The target was a heavy-metal-associated domain-containing protein from Verrucomicrobiota, possibly a single domain of the full protein.

Target sequence: METNLQNDGTETRRIGIAGMTCEKCVRRVEKALRGVDGVRDVQVDLNSAVATVRFETARTNIASLHEALLQSGYRPSAEMPV

The binder was an antibody Fv, starting from these chains: VH: EVKLVESGGDLVKPGGSLKLSCAASGFTFSEYWMSWVRQTPDKRLEWVATIIESGSSTYYPDSVKGRFTISRDNAKNTLYLQIDSLKSEDTAIYFCARDDVTEGLDYWGQGTSVTVSS VL: DIVMTQSPATLSVTPGDRVSLSCRASQTITIFVHWYQQKSHESPRLLIKFASTLASGIPSRFSGSGSGSDFTLSINSVEPEDVGVYYCQNDIGDLITFGGGTKLEIK

Co-folded model of the target and the binder:
Amino acid sequence: METNLQNDGTETRRIGIAGMTCEKCVRRVEKALRGVDGVRDVQVDLNSAVATVRFETARTNIASLHEALLQSGYRPSAEMPV
Amino acid sequence: EVKLVESGGDLVKPGGSLKLSCAASGFTFSEYWMSWVRQTPDKRLEWVATIIESGSSTYYPDSVKGRFTISRDNAKNTLYLQIDSLKSEDTAIYFCARDDVTEGLDYWGQGTSVTVSS
Amino acid sequence: DIVMTQSPATLSVTPGDRVSLSCRASQTITIFVHWYQQKSHESPRLLIKFASTLASGIPSRFSGSGSGSDFTLSINSVEPEDVGVYYCQNDIGDLITFGGGTKLEIK
Repeated sequence: METNLQNDGTETRRIGIAGMTCEKCVRRVEKALRGVDGVRDVQVDLNSAVATVRFETARTNIASLHEALLQSGYRPSAEMPV
Repeated sequence: EVKLVESGGDLVKPGGSLKLSCAASGFTFSEYWMSWVRQTPDKRLEWVATIIESGSSTYYPDSVKGRFTISRDNAKNTLYLQIDSLKSEDTAIYFCARDDVTEGLDYWGQGTSVTVSS
Repeated sequence: DIVMTQSPATLSVTPGDRVSLSCRASQTITIFVHWYQQKSHESPRLLIKFASTLASGIPSRFSGSGSGSDFTLSINSVEPEDVGVYYCQNDIGDLITFGGGTKLEIK
């Protein structure tokens, strides 16, 4: 597992998403992650079932992103290489 | 106030066609998925179509696929349902509903009645 | 298609009774179930979203529970205005299915 720490105070992480099989699922995952304070960008790829999230490390962390997914009904799977 | 008003329901013969409309107001229509749900005389609810914000993707159950076409005109805040090759089992009250992926079908219109009879 | 099976078909109660309405999905849908109330001559009204979250404006006597394939709508103390039909809805994927409904009536 690698983090992609950037000079602007953000980090980029790729999170595998169990159970993301449809367009509605993509929209739910996107909304859940964007709703976390400090998230700057979210891209969700249905084919790979991976969310790529850039966030401000002073405001949030990977554990908060995982919790947001769980509360929205999606389980983070094993983390993917950056 | 969110408001959805269906129109276009009628008495039609089997094999005919009908176009239903749903006028939307009180929210930014182009930001929401929209669905049609019908209620048959036995009071069962059956989902029949969903369309995403842009109109580029649509979803139907197998029971209506090929006969029903959902569409939207975001400039007019209007949702449509074209129903072709009407069958007696299409007799129902047709509701339009706002489909918020985080809220379910949170606002419903009052419905428009379609009767298919020989 | 995911089949949603509701029971009982009809429930006759006295005001003040505690009641529970069952909804079973034919396969796991995790928490992606919603509940609707439909009173006579009205459109359906969203009651519970995502198994257990009350929709806006819904009285606290309503509650929802369950995860996976077995779900319950509960009314702590039934009021006369609660008469109507209650539907569960699967919302896990792009295809939506409803249960057959449970009719709640007053004895």

The site comprised helical residues E23, K24, C25, R27, R28, K31, Q71 and S72, and loop residues T21, C22, G73 and Y74. Numbering is sequential along each chain; binder residues are marked VH or VL, and unmarked residues are the target's. All structures and effects on binding came from computational prediction, not from experiment.

## Round 1: VH 101

VH V101->Y replaced a CDR-H3 valine that packed against K24 and R28 and made a backbone hydrogen bond to R28. Set against the starting design, the variant was predicted to bind less well. It could not be placed reliably on the target, perhaps because tyrosine was too bulky here.

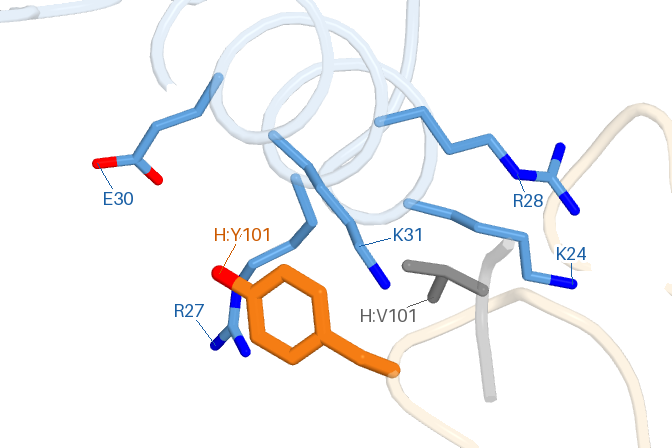
VH V101->Y near K24, R27, R28, E30 and K31, with the old side chain gray, the new one orange and target residues blue. Here and below, any dashes link polar atoms that lie close in one sampled model; the text follows the consensus of the predictions, so the two can differ.

## Round 2: VH 100 and VL 94

VH D100->E lengthened an acid that formed a salt bridge with K31, while VL D94->M replaced one resting against C22. In the model, the pair reduced affinity. No dependable binding geometry emerged, and the two effects could not be separated.

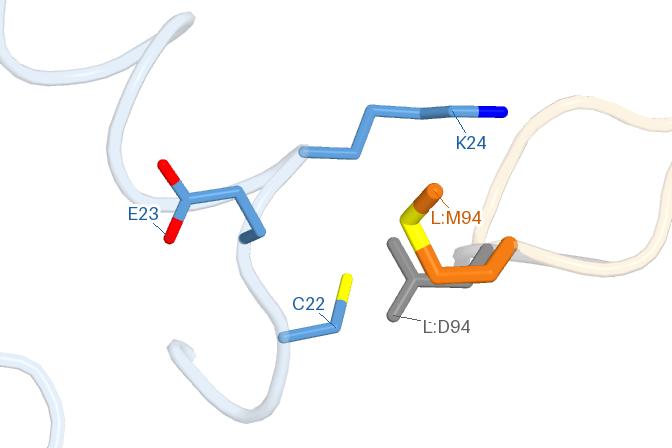
VL D94->M beside C22, E23 and K24.

## Round 3: VH 33 and 57

VH W33->F shrank a CDR-H1 ring lying against E23, K24 and R27, and VH S57->T altered a residue without steady target contact. Together they were predicted to benefit binding, and both were kept.

VH F33 retained the same partners, and VH T57 grazed E23. VH I52 now packed against E23, while VH Y59 met C22 and hydrogen-bonded to the E23 backbone. The smaller ring may have let CDR-H2 approach, though neither substitution was tested alone.

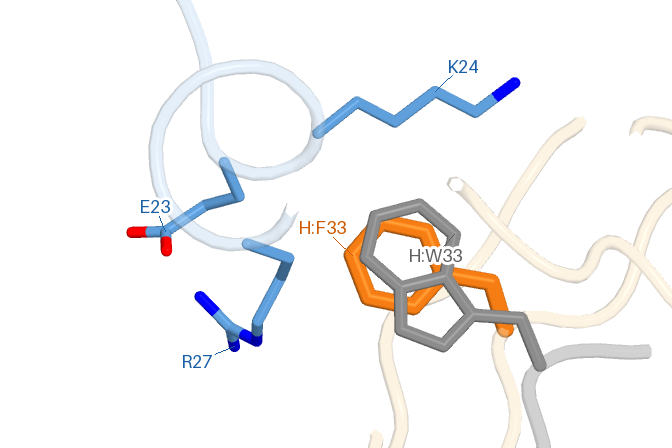
VH W33->F beside E23, K24 and R27.

## Round 4: VL 96

VL I96->E replaced a CDR-L3 isoleucine that only brushed K24. Following this substitution, the binder was expected to bind more strongly, and it became the best design so far. The glutamate formed a salt bridge with K24. Either that pairing or the removal of a branched, hydrophobic group near the charged lysine could have helped.

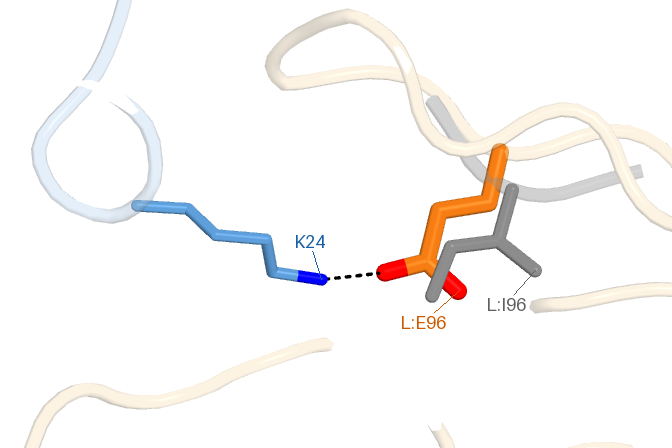
VL I96->E beside K24.

## Round 5: VH 53, VL 31 and 32

VH E53->W removed an acid paired with R27. VL I31->Q and VL F32->Q replaced hydrophobic residues, the first against G73 and the second against R28, G73 and Y74. The binder ended up with far worse predicted binding. Its position on the target was uncertain; giving up charge pairing and hydrophobic packing together was plausibly too costly.

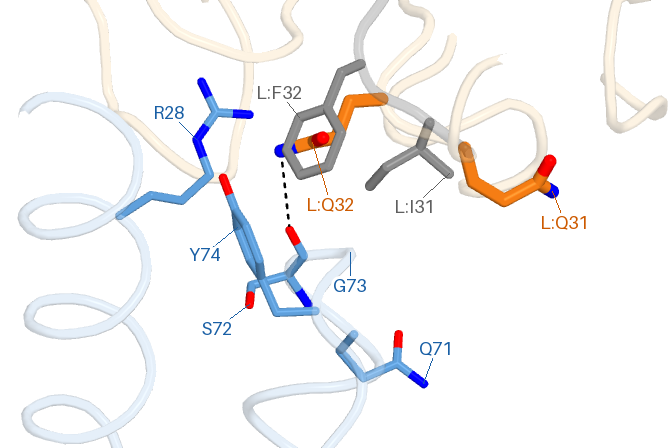
VL F32->Q and VL I31->Q near R28, Q71, S72, G73 and Y74.

## Round 6: VL 30, 52 and 94

VL T30->V changed a residue grazing G73, VL S52->T one with no steady contact, and VL D94->S one against C22. The model suggested enhanced recognition of the target, and all three were carried forward. Each position kept its previous contacts or lack of them, so these did not explain the gain.

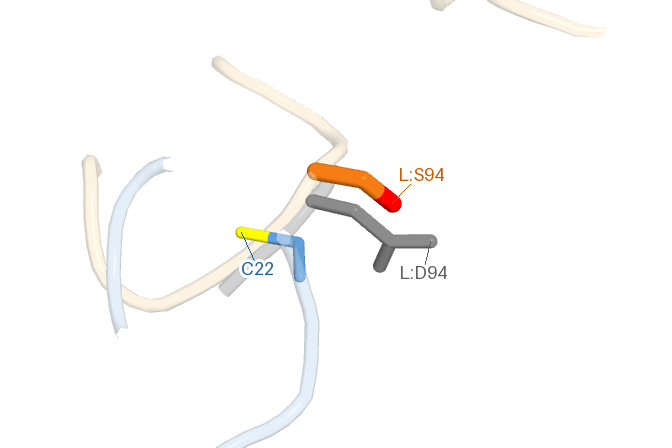
VL D94->S beside C22.

## Round 7: VH 59, VL 31 and 92

VH Y59->L removed the tyrosine contacting C22 and the E23 backbone. VL I31->Q replaced the isoleucine against G73, and VL I92->Y one lightly touching T21, C25 and R28. Compared with the best design so far, predicted binding was far inferior.

VH L59 lost steady contact, and VL S94 left C22. VL Q31 merely skimmed Q71, S72 and G73, as VL Y92 did G19. Leucine cannot supply tyrosine's side-chain hydrogen bond, which was probably part of the cost.

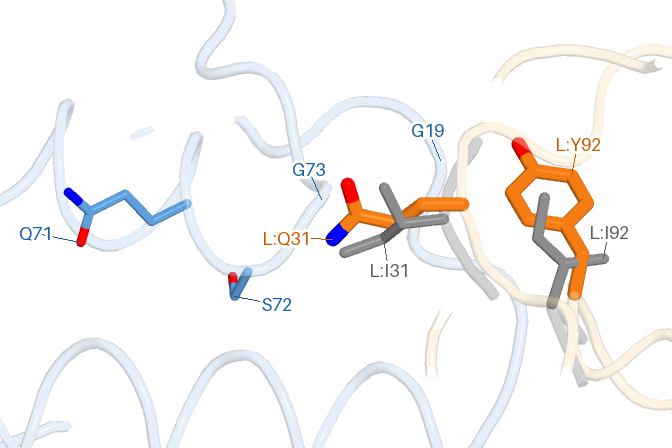
VL I31->Q and VL I92->Y near G19, Q71, S72 and G73.

## Round 8: VL 32

VL F32->L replaced the CDR-L1 ring packed against R28, G73 and Y74. This was computed to be an affinity-reducing change. Leucine held only Y74, suggesting that hydrophobicity was not enough: a broad aromatic face could also cover the glycine and lie against the arginine.

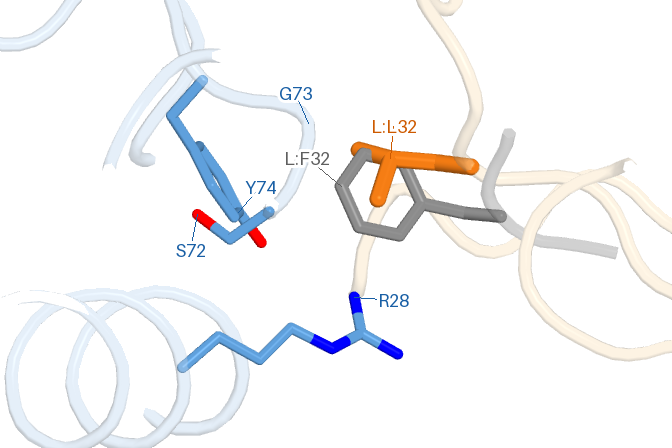
VL F32->L near R28, S72, G73 and Y74.

## Round 9: VH 33 and 52

VH F33->W restored the larger ring at the position facing E23, K24 and R27, while VH I52->F enlarged a neighbor touching E23. The pair was predicted to be highly detrimental.

VH F52 reached all three residues, but VH W33 lost E23. CDR-H3 gained contacts with K31 and R27 while losing others with K24, including a salt bridge that VH D99 had by then acquired, and VH Y59 left C22. The two large rings probably crowded the interface out of register.

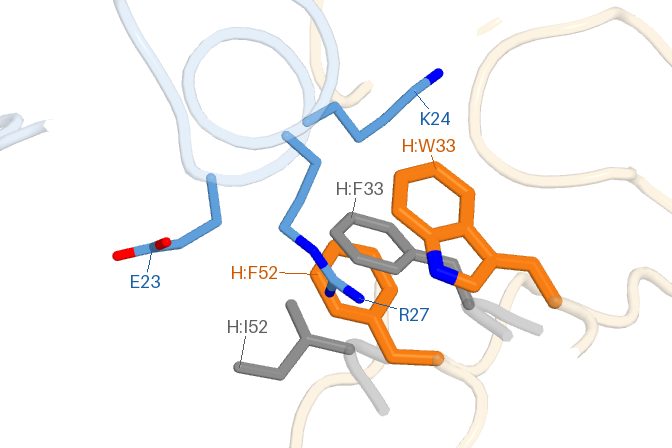
VH F33->W and VH I52->F beside E23, K24 and R27.

## Round 10: VH 33 and VL 50

VH F33->Y added a hydroxyl to the ring against E23, K24 and R27, and VL F50->Q removed a CDR-L2 ring against R28. Afterward, the binder was expected to bind much more weakly. The model settled on no reliable arrangement; the added hydroxyl, the lost arginine packing, or both could have been responsible.

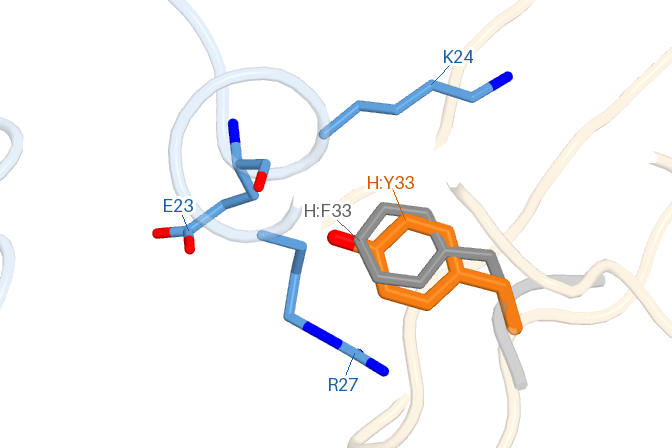
VH F33->Y beside E23, K24 and R27.

## Round 11: VL 96

VL E96->A removed the glutamate paired with K24. The binder ended up with about the same predicted binding, and the glutamate was retained. Alanine made no steady contact, so this salt bridge appeared dispensable, perhaps because VH D99 and VL D91 also served K24. Round 4's gain may therefore have owed more to removing isoleucine.

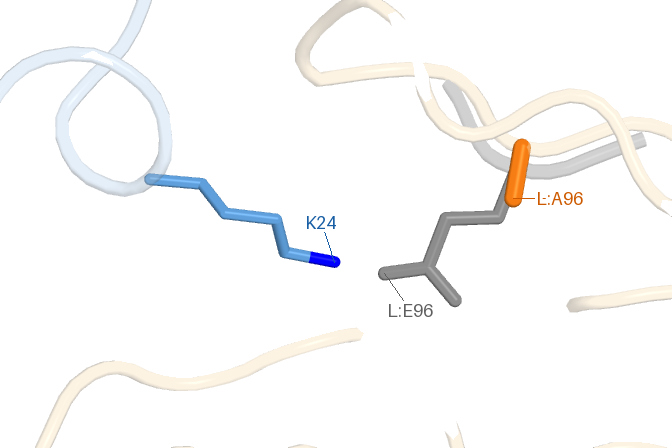
VL E96->A beside K24.

## Round 12: VH 33, 52 and VL 96

VH F33->W and VH I52->F again enlarged the residues around E23, now with VL E96->T replacing a K24 partner. The model suggested severely hindered recognition.

VL T96 had no steady contact, VH W33 lost E23, VH Y59 disengaged and VH D99 lost K24. New bonds from VH E103 to K31 and from the CDR-L3 backbone to K24 and R28 did not compensate. As in round 9, crowding seemed likely.

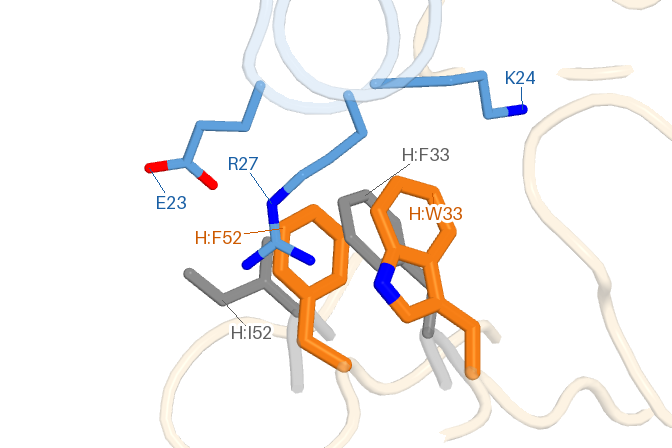
VH F33->W and VH I52->F near E23, K24 and R27.

## Round 13: VH 102 and VL 96

VH T102->A removed a threonine that packed against and hydrogen-bonded to K31, and VL E96->R reversed a charge facing K24. Against the best design so far, modelled binding was far poorer.

VH A102 lost contact, and VL R96 put positive charge near K24, which gained a backbone bond from VL G93 but lost VH D99. Repulsion and the missing K31 contact could both have contributed.

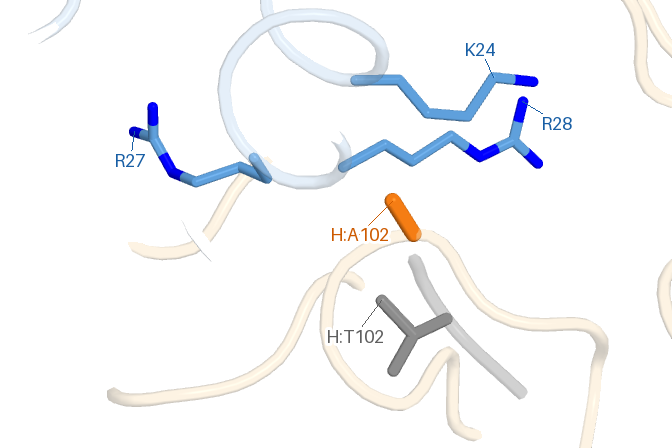
VH T102->A near K24, R27 and R28, with the old binder laid onto the new pose.

## Round 14: VH 33, VL 34 and 94

VH F33->E replaced the ring against E23, K24 and R27; VL H34->W enlarged a residue brushing R28; and VL S94->P changed one against C22. The combination was computed to lower affinity sharply.

VH E33 formed a salt bridge with R27, and both new VL residues kept their predecessors' contacts. VH D100 engaged K31 and VL F50 met S72, but VH I52 and VH Y59 came away. New salt bridges apparently could not replace the packing around C22 and E23.

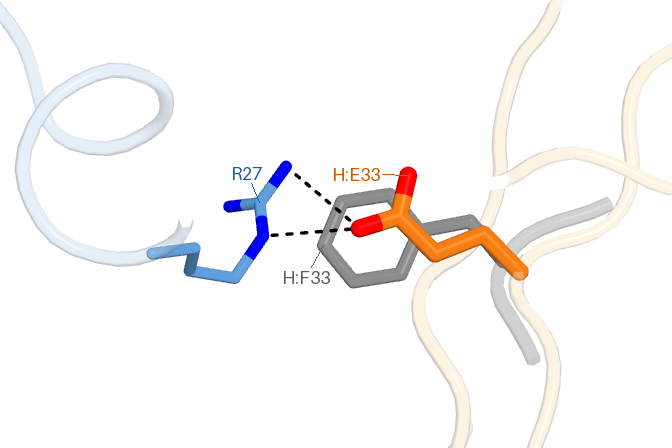
VH F33->E beside R27, with the old binder laid onto the new pose.

## Round 15: VH 53 and 99

VH E53->A and VH D99->N neutralized the acids paired with R27 and K24, respectively. This was predicted to harm binding greatly. Alanine hardly reached R27, and asparagine made no steady contact. Despite new contacts from VH E31, VH T102 and VL G93, the basic helix seemed to need at least one of these acids.

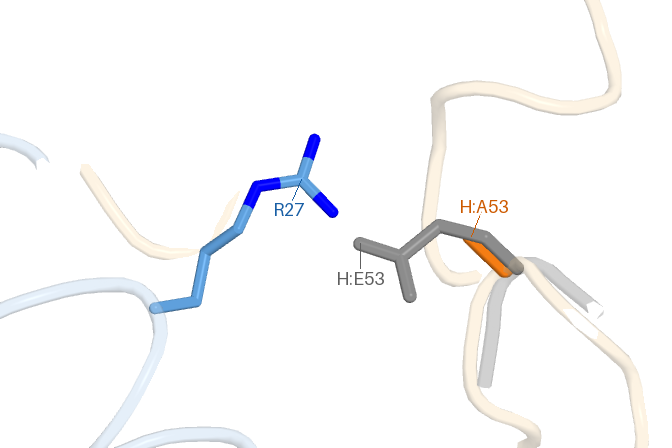
VH E53->A beside R27.

## Round 16: VH 33 and 59

VH F33->Y modified the ring facing E23, K24 and R27, while VH Y59->I removed the partner of C22 and the E23 backbone. Expected binding was then much weaker. VH Y33 held only K24, VH I59 had no steady contact, and VH I52 left E23. Losing this patch probably mattered, though neither substitution was isolated.

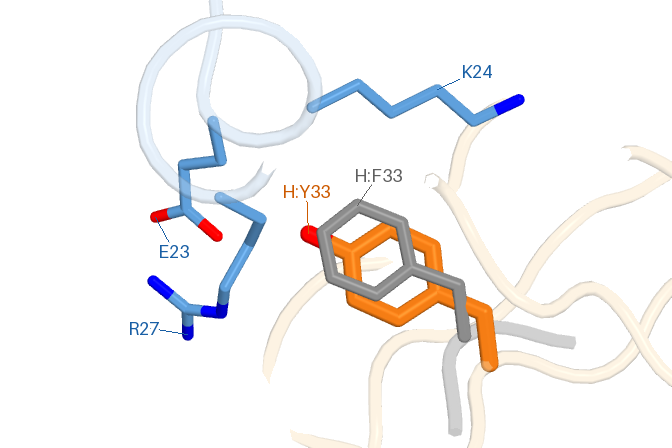
VH F33->Y near E23, K24 and R27.

## Round 17: VH 100

VH D100->E lengthened an aspartate that by now only grazed K31. The binder ended up binding worse in the prediction. Glutamate made no steady target contact, and so small a contact change left the loss largely unexplained.

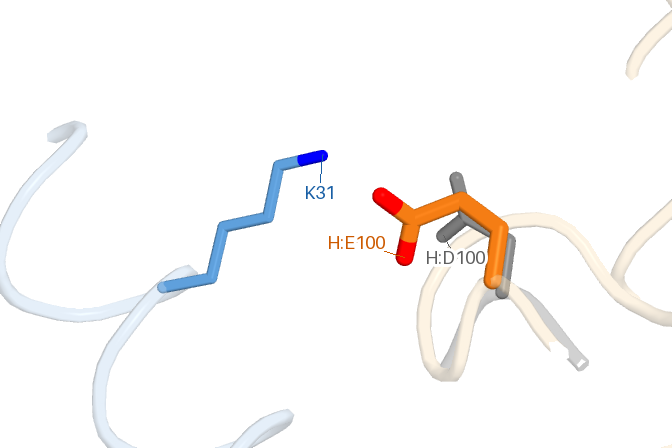
VH D100->E near K31.

## The resulting design and its interface

The best design overall came from round 6, carrying VH W33->F and VH S57->T with VL T30->V, VL S52->T, VL D94->S and VL I96->E. It was predicted to bind far better than the start, with a confidently modelled interface.

Final sequences: VH: EVKLVESGGDLVKPGGSLKLSCAASGFTFSEYFMSWVRQTPDKRLEWVATIIESGSTTYYPDSVKGRFTISRDNAKNTLYLQIDSLKSEDTAIYFCARDDVTEGLDYWGQGTSVTVSS VL: DIVMTQSPATLSVTPGDRVSLSCRASQTIVIFVHWYQQKSHESPRLLIKFATTLASGIPSRFSGSGSGSDFTLSINSVEPEDVGVYYCQNDIGSLETFGGGTKLEIK

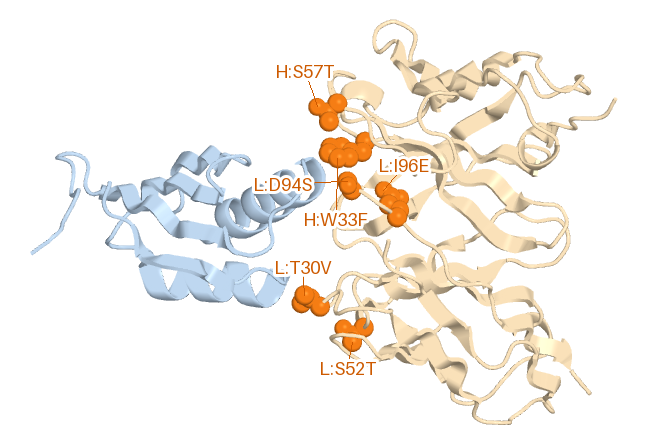
The whole final complex, with the target pale blue, the binder pale orange and side chains differing from the start as orange spheres.

The predictions favored acids facing the basic helix: VH E53 at R27, VH D99 at K24, and VL D91, which was never varied, at K24 and R28. VL 96 accepted glutamate or alanine about equally. Compact VH V101 lay against K24, R27 and R28, while the hydroxyl of VH T102 served K31.

Around these charges, the predictions favored closely fitted packing. VH F33, VH I52 and VH Y59 covered the patch around C22 and E23, with small VL S94 alongside. Aromatic VL F32 and VL F50 met R28, and VL I31 joined VL F32 at the G73 loop.

Single substitutions argued against tyrosine at VH 101, leucine at VL 32 and glutamate at VH 100. Combined substitutions, less decisively, argued against crowding VH 33 and 52, replacing VH Y59 with an aliphatic residue, neutralizing VH E53 and VH D99 together, or placing positive charge beside K24.